# Mutations in a minibinder directed at a bacterial inorganic diphosphatase

The site on this bacterial inorganic diphosphatase posed a mixed chemical problem. Phenylalanine, proline and alanine residues lay beside loops rich in carboxylates and exposed backbone, so a binder had to cover nonpolar surface while accommodating the polar groups around it.

Target sequence: MNSALFSLPAWHQPSGHLHVVIETPKGSRNKFAYDPETQLFKLKGTLPEGSSFPYDFGFVPSTLGPDGDPLDVLVLMDAPAFAGCLLEARLIGAIEAEQTENGHTERNDRLLAVSASSRQHQHLHDTTDLPAQLLQEIEHFFRSYNEAAGRQFVPVRRVGAKRARTLVEHAQQAFRKAAP

Starting minibinder, 64 residues: MDSAVELYRILRLAKRIMRSPPPPNPADIEKFERLKEEFKRKYGDGAEEALEKYIAKIARRRRQ

Structure prediction before any mutation:
């Protein structure tokens, strides 16, 4: 059952929505992530007092990003999910970014999506629909989060749904080439 | 075990080795080589070659 998480389709075929497996729910000080070695959701760390994840954070199954992990996604939801929750989301864009650690820089993009079940966020279809302040707050969270871990996070650009879909499609291709 | 799980196990171990201070943990190296050999045996030379190309790509970015 848990081993299928990585092999689930990236898209829900009937709706065309993105599949997301939630790892860390909104409001959590604890970062949880799926561990392929144990095949469990593992506590990876705890944020400093006063800091918490601003939105549900998870990954897109059947994708392989440039850092060797599946693509990461923040999901706008009316209420938090839980680690291991599979949901359908409308992909609305991404924050393209770079992360530097020990002099090495790599792409570290964050997809943005809205839960297909949201009552509060039905009107959001593209990052241009989001308040600039909300996007700034998300970028600030990842900057602070990475700084506490000894890494520098640099947002490069905010992109809409069309570019974000291309990012997913490229990562799906990379996954298909690497996974037998 | 799912081939995707096996792939991510190998990739995450490769990243841990690359991010560790020298010298690398010998147990991690031994495990990494064992997992790659098992991957090759189970999925063939083509799958191992694709894996090695991806690992090399990650390693090049780390060195820069």
């Amino acid at each position: 059952m848990n081993s299928a998480l990585f092999s689930l389709p990236a898209w829900h075929q009937p709706s065309g929505h993105l599949h997301v497996v939630i790892e860390t729910p909104k409001g959590s000080r604890n970062k949880f992530a799926y561990d392929p070695e144990t095949q469990l959701f593992k506590l990876k760390g705890t944020l400093p007092e006063g800091s918490s994840f601003p939105y549900d954070f998870g990954f897109v199954p059947s994708t392989l990003g440039p850092d060797g992990d599946p693509l990461d996604v923040l999901v706008l939801m009316d209420a938090p999910a839980f680690a291991g929750c599979l949901l359908e989301a409308r992909l609305i864009g991404a924050i393209e970014a770079e992360q530097t650690e020990n002099g090495h820089t790599e792409r570290n993009d964050r997809l943005l999506a809205v839960s297909a079940s949201s009552r509060q966020h039905q009107h959001l279809h593209d990052t241009t629909d989001l308040p600039a302040q909300l996007l700034q707050e998300i970028e600030h969270f990842f900057r602070s989060y990475n700084e506490a871990a000894g890494r520098q996070f640099v947002p490069v650009r905010r992109v809409g749904a069309k570019r974000a879909r291309t990012l997913v499609e490229h990562a799906q291709q990379a996954f298909r080439k690497a996974a037998p | 075990m799912d081939s995707a799980v096996e792939l991510y196990r190998i990739l995450r171990l490769a990243k841990r080795i690359m991010r560790s201070p020298p010298p690398p943990n010998p147990a991690d190296i031994e495990k990494f080589e064992r997992l790659k050999e098992e991957f090759k045996r189970k999925y063939g030379d083509g799958a191992e070659e694709a894996l090695e190309k991806y690992i090399a790509k990650i390693a090049r970015r780390r060195r820069q």

All structures and changes in binding came from computation, and none was measured. Each mutant was compared with the reference, the best design up to that point.

## 1. D2L

The binder was altered by D2L, and its predicted grip on the target loosened. In the N-terminal loop, D2 had touched target S3 and hydrogen-bonded to target S7. Leucine only grazed target S3, and its inability to hydrogen-bond through its side chain probably explained the loss.

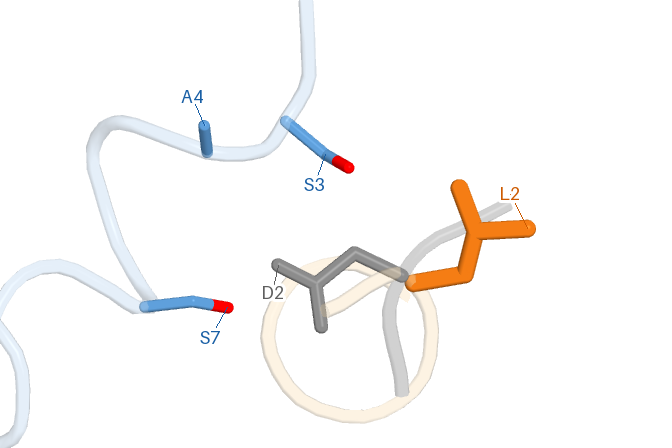
D2L near target S3, A4 and S7, with the old side chain gray, the new one orange and target residues blue. In every panel, a dashed line is a polar contact in that particular model; a bond that most other predictions lack is treated as absent in the text.

## 2. G46E

In the model, G46E rendered the binder no more or less sticky. Neither residue at this helix 3 position made lasting contact with the target, although packing shifted elsewhere. The mutation was not kept.

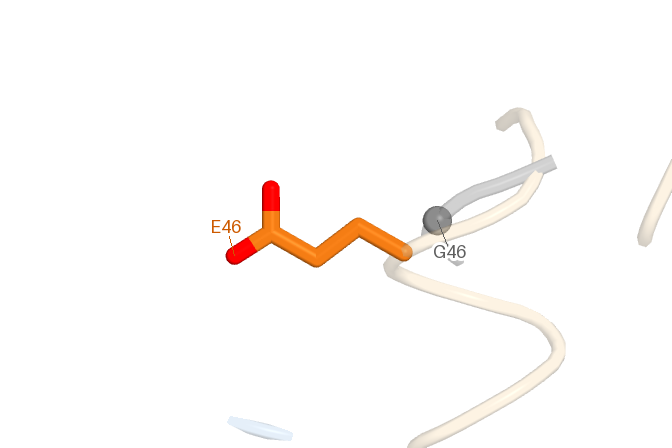
G46E, with no target residue near enough to draw.

## 3. R63S

R63S was predicted to leave binding unchanged and was set aside. In the C-terminal loop, the backbone of R63 had hydrogen-bonded to target H104. Serine made no persistent contact, suggesting that this bond contributed little.

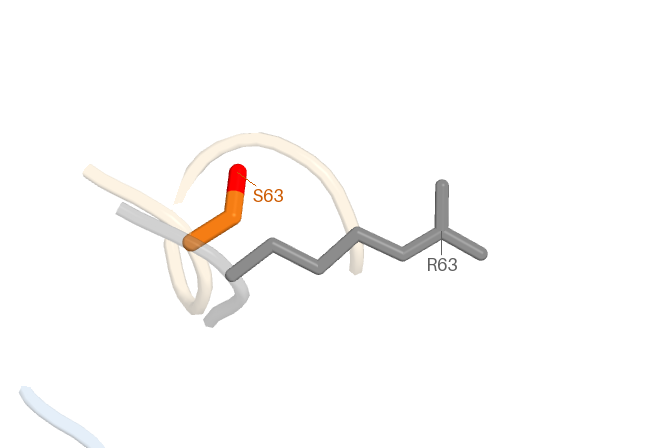
R63S, with the old binder overlaid on the new pose and no target residue in range.

## 4. R62K

R62K yielded a binder computed to be equivalent to the reference, which stayed in place. The loop residue kept its positive charge and exchanged a backbone hydrogen bond to target H104 for packing against that histidine.

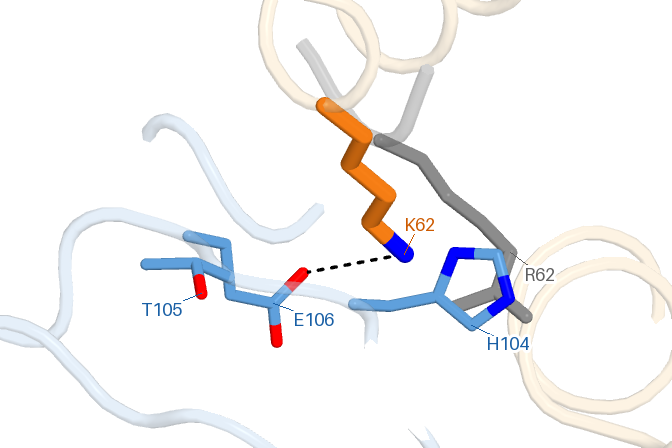
R62K near target H104, T105 and E106, with the old binder overlaid on the new pose.

## 5. L7D

The L7D mutant's predicted grip was far looser than before. L7, in helix 1, had rested against target A178 and A179. The mutant could not be placed reliably, so its contacts were unknown, but a carboxylate would presumably be costly to bury against these methyl groups.

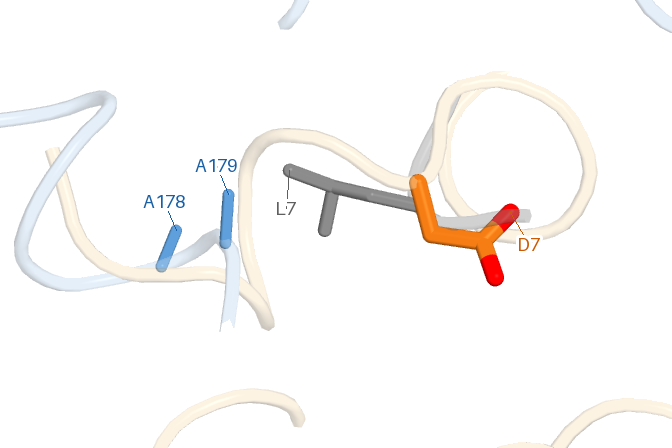
L7D near target A178 and A179, with the mutant overlaid on the earlier pose.

## 6. Q64N

With Q64N, the modelled complex stayed about as stable as before, and the reference was retained. Asparagine lost the terminal residue's backbone hydrogen bond to target H104, another sign that individual bonds from this tail were dispensable.

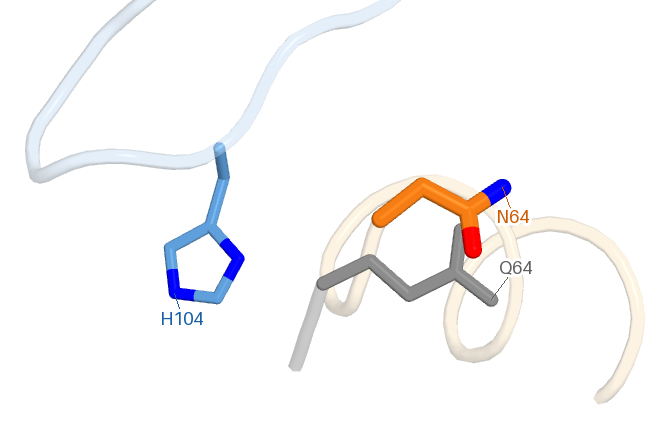
Q64N near target H104.

## 7. S3D and Y43Q

The binder received S3D and Y43Q, and its expected hold slackened. Binder S3 in helix 1 and Y43 in helix 2 had both lain against target P180, and neither replacement held a contact. Binder F39 also left that proline. Uncovering it was a plausible cause, though the two mutations were not tested separately.

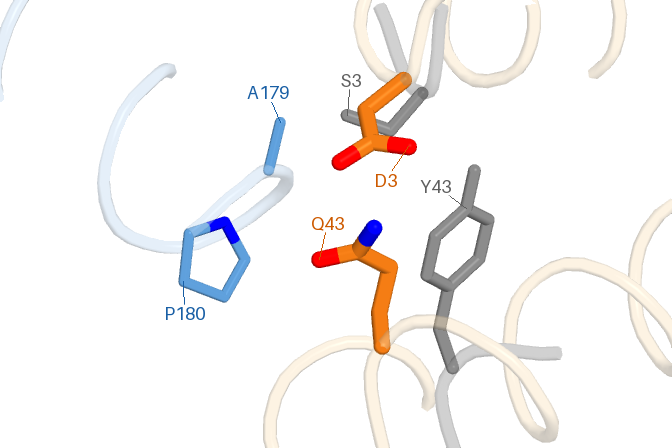
S3D and Y43Q near target A179 and P180.

## 8. V5L and R9I

Together, V5L and R9I left the binder's predicted stickiness about the same, and the pair was not adopted. In helix 1, leucine kept valine's contacts with target F6 and P36 and traded target S3 for Q39. Isoleucine still touched target P36 and E37 but could not form arginine's salt bridge to the latter. New packing elsewhere may have offset that loss.

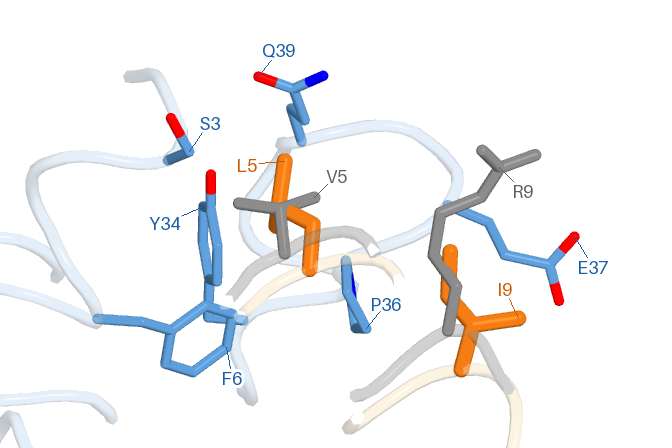
V5L and R9I near target S3, F6, Y34, P36, E37 and Q39.

## 9. R9I and K57R

R9I with K57R was predicted to strengthen binding, and this mutant became the reference. I9 again gave up the salt bridge while staying against target P36 and E37. In helix 3, where K57 had made no lasting contact, arginine reached target P66, packing against it and hydrogen-bonding to its backbone. Binder S3, M18 and A50 also gained contacts. The added reach of arginine offered a reasonable explanation, but neither mutation was tested alone.

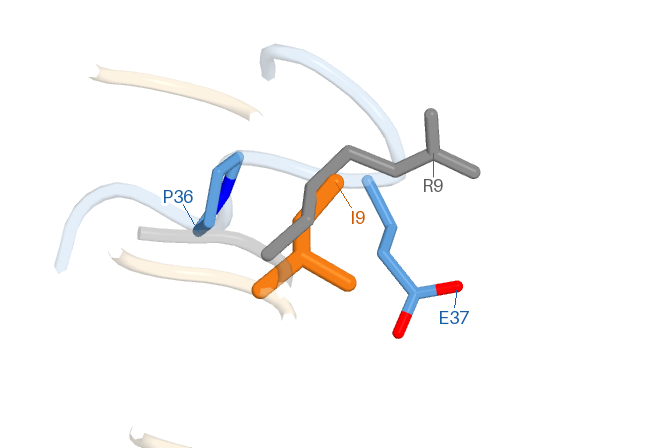
R9I near target P36 and E37.

## 10. K15A and R62D

K15A and R62D yielded a far looser binder in the calculation. K15, in helix 1, had formed a salt bridge with target D69 and a hydrogen bond to the backbone of target D67, which alanine merely brushed. In this reference, R62 paired with target E98 and contacted target G103 and T105, whereas aspartate disengaged. Making the binder more negative beside acidic loops probably hurt, although each mutation's share was unresolved.

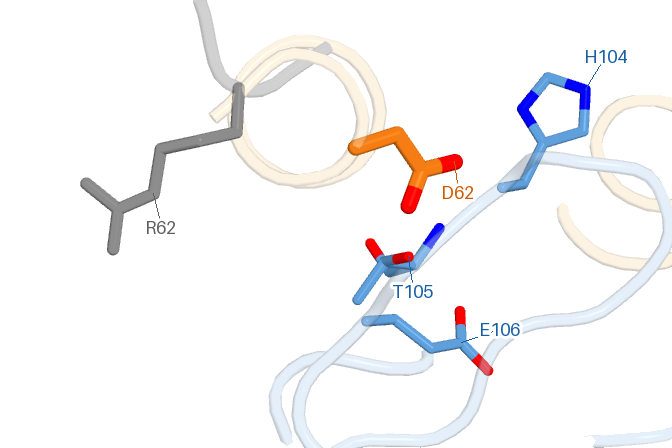
R62D near target H104, T105 and E106, with the old binder overlaid on the new pose.

## 11. Y8F

The Y8F mutant's computed grip was tighter than before, and the mutation was carried forward. In helix 1, Y8 had nestled among target F6, L64, D69, P70 and F175 and hydrogen-bonded to the backbone of target T63. Phenylalanine lost that bond, kept the packing and added target G68. The hydroxyl's bond may not have repaid the cost of removing it from water.

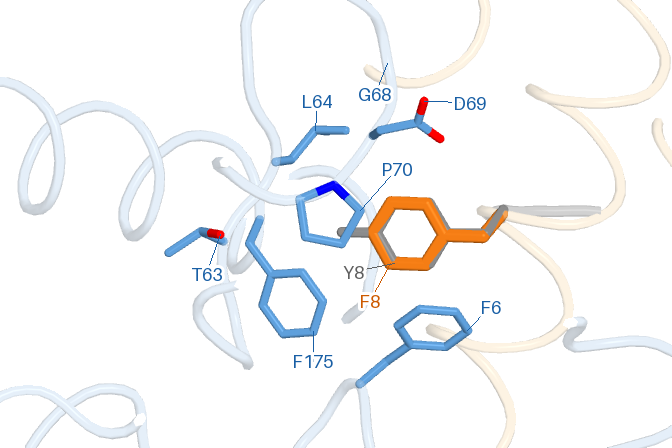
Y8F among target F6, T63, L64, G68, D69, P70 and F175.

## 12. R62Y

After R62Y, the complex was predicted to hold as before, and the reference stood. Arginine's backbone bond to target G103 and packing against target T105 gave way to tyrosine's hydrogen bond and packing with target E101. Binder R19 also lost its salt bridge to target E106. A positive charge at position 62 thus appeared unnecessary.

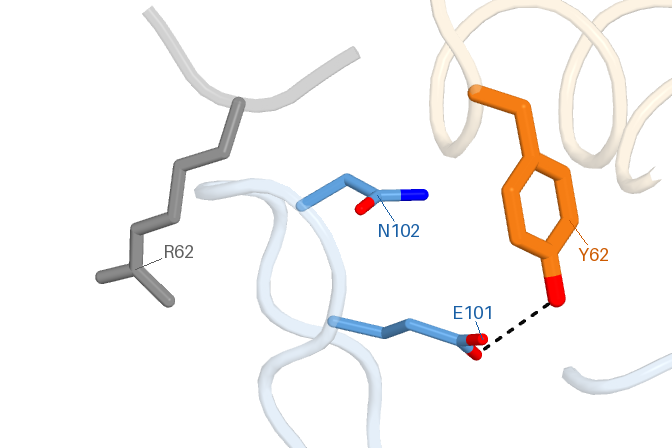
R62Y near target E101 and N102, with the old binder overlaid on the new pose.

## 13. F39A

The binder was trimmed by F39A, and its modelled grip loosened. F39, in helix 2, had only skimmed target A178, so losing that contact explained little. Binder A47 also left target P180, and binder R19 switched from target E106 to E101, close to the like-charged target R151. The ring may have supported the binder's own helical packing.

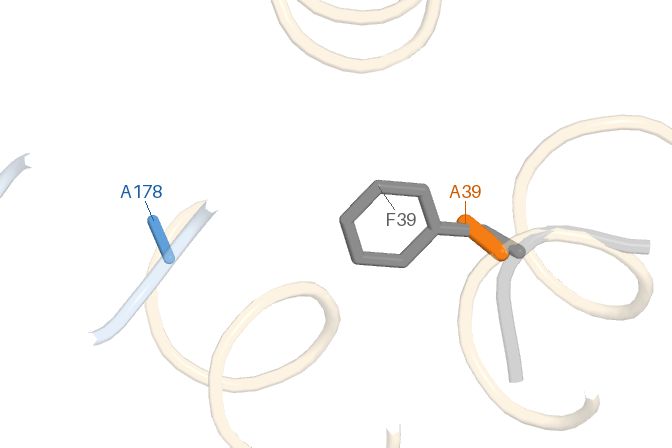
F39A near target A178.

## 14. I29V and K53E

I29V and K53E made the binder neither more nor less sticky in the prediction and were not retained. These positions, in helices 2 and 3 respectively, had no stable target contact before or after. Binder R57 and R61 lost hydrogen bonds to the target backbone without evident cost.

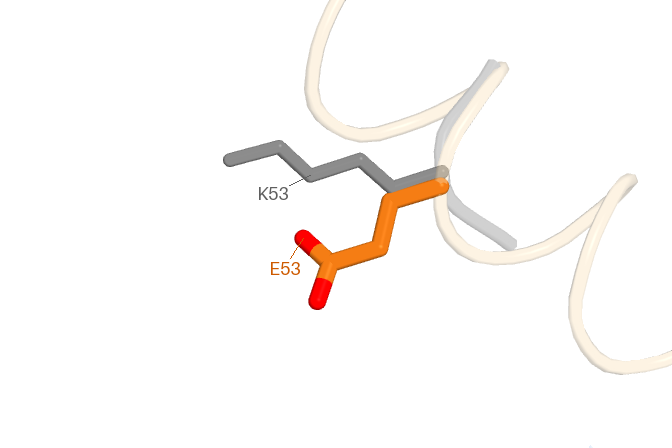
K53E, with no target residue near enough to draw.

## 15. F39L and R62E

F39L with R62E was predicted to weaken binding greatly. Leucine met target P180 instead of grazing A178, while glutamate left target G103 and T105 to hydrogen-bond and pack with target H104. Binder A50 lost target K177 and A178, though contacts formed elsewhere. These exchanges did not readily explain so large a drop. A smaller residue at 39, an acid near the target's carboxylates, or both could have been responsible.

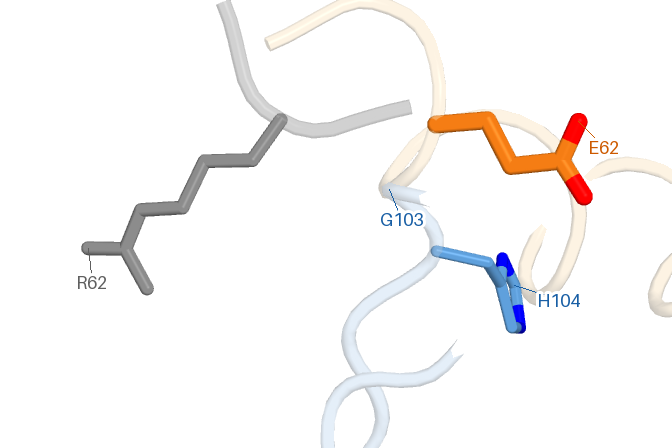
R62E near target G103 and H104, with the old binder overlaid on the new pose.

## 16. V5D

Owing to V5D, the predicted complex strengthened, and this mutant became the reference. Aspartate lay against target P36 from helix 1, as valine had, while binder R57 lost its packing against target P66. The contacts did not account for the gain.

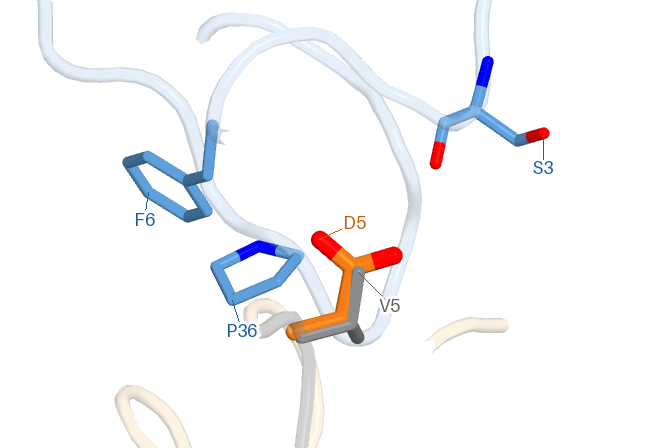
V5D near target S3, F6 and P36.

## The final design and the target's preferences

The best design carried V5D, Y8F, R9I and K57R. Its interface was modelled with confidence, and it was predicted to bind far better than the starting design.

Final sequence: MDSADELFIILRLAKRIMRSPPPPNPADIEKFERLKEEFKRKYGDGAEEALEKYIARIARRRRQ

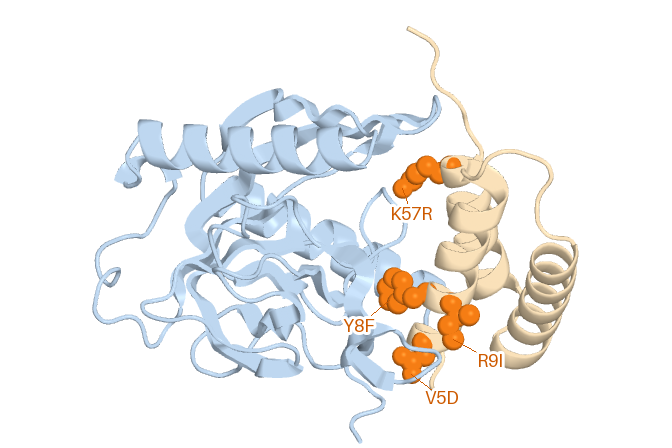
The final complex, with the target pale blue, the binder pale orange and side chains that differ from the start as orange spheres.

The predictions favored an interface carried by binder helix 1, with leucine at 7 against target A178 and phenylalanine rather than tyrosine at 8 among target F6, L64, P70 and F175. Aspartate was preferred to leucine at binder position 2, beside target S7, and to valine at 5. Basic residues at 12 and 15 paired with target D69, although neither was tested alone. Isoleucine at 9 and arginine at 57 were favored as a pair.

Elsewhere in the binder, the predictions favored keeping phenylalanine at 39 and, less certainly, serine at 3 and tyrosine at 43 around target P180. The C-terminal tail tolerated several substitutions, but both double mutants with an acid at 62 fared much worse. The clearest single change to avoid was a carboxylate at 7, facing the target's alanines.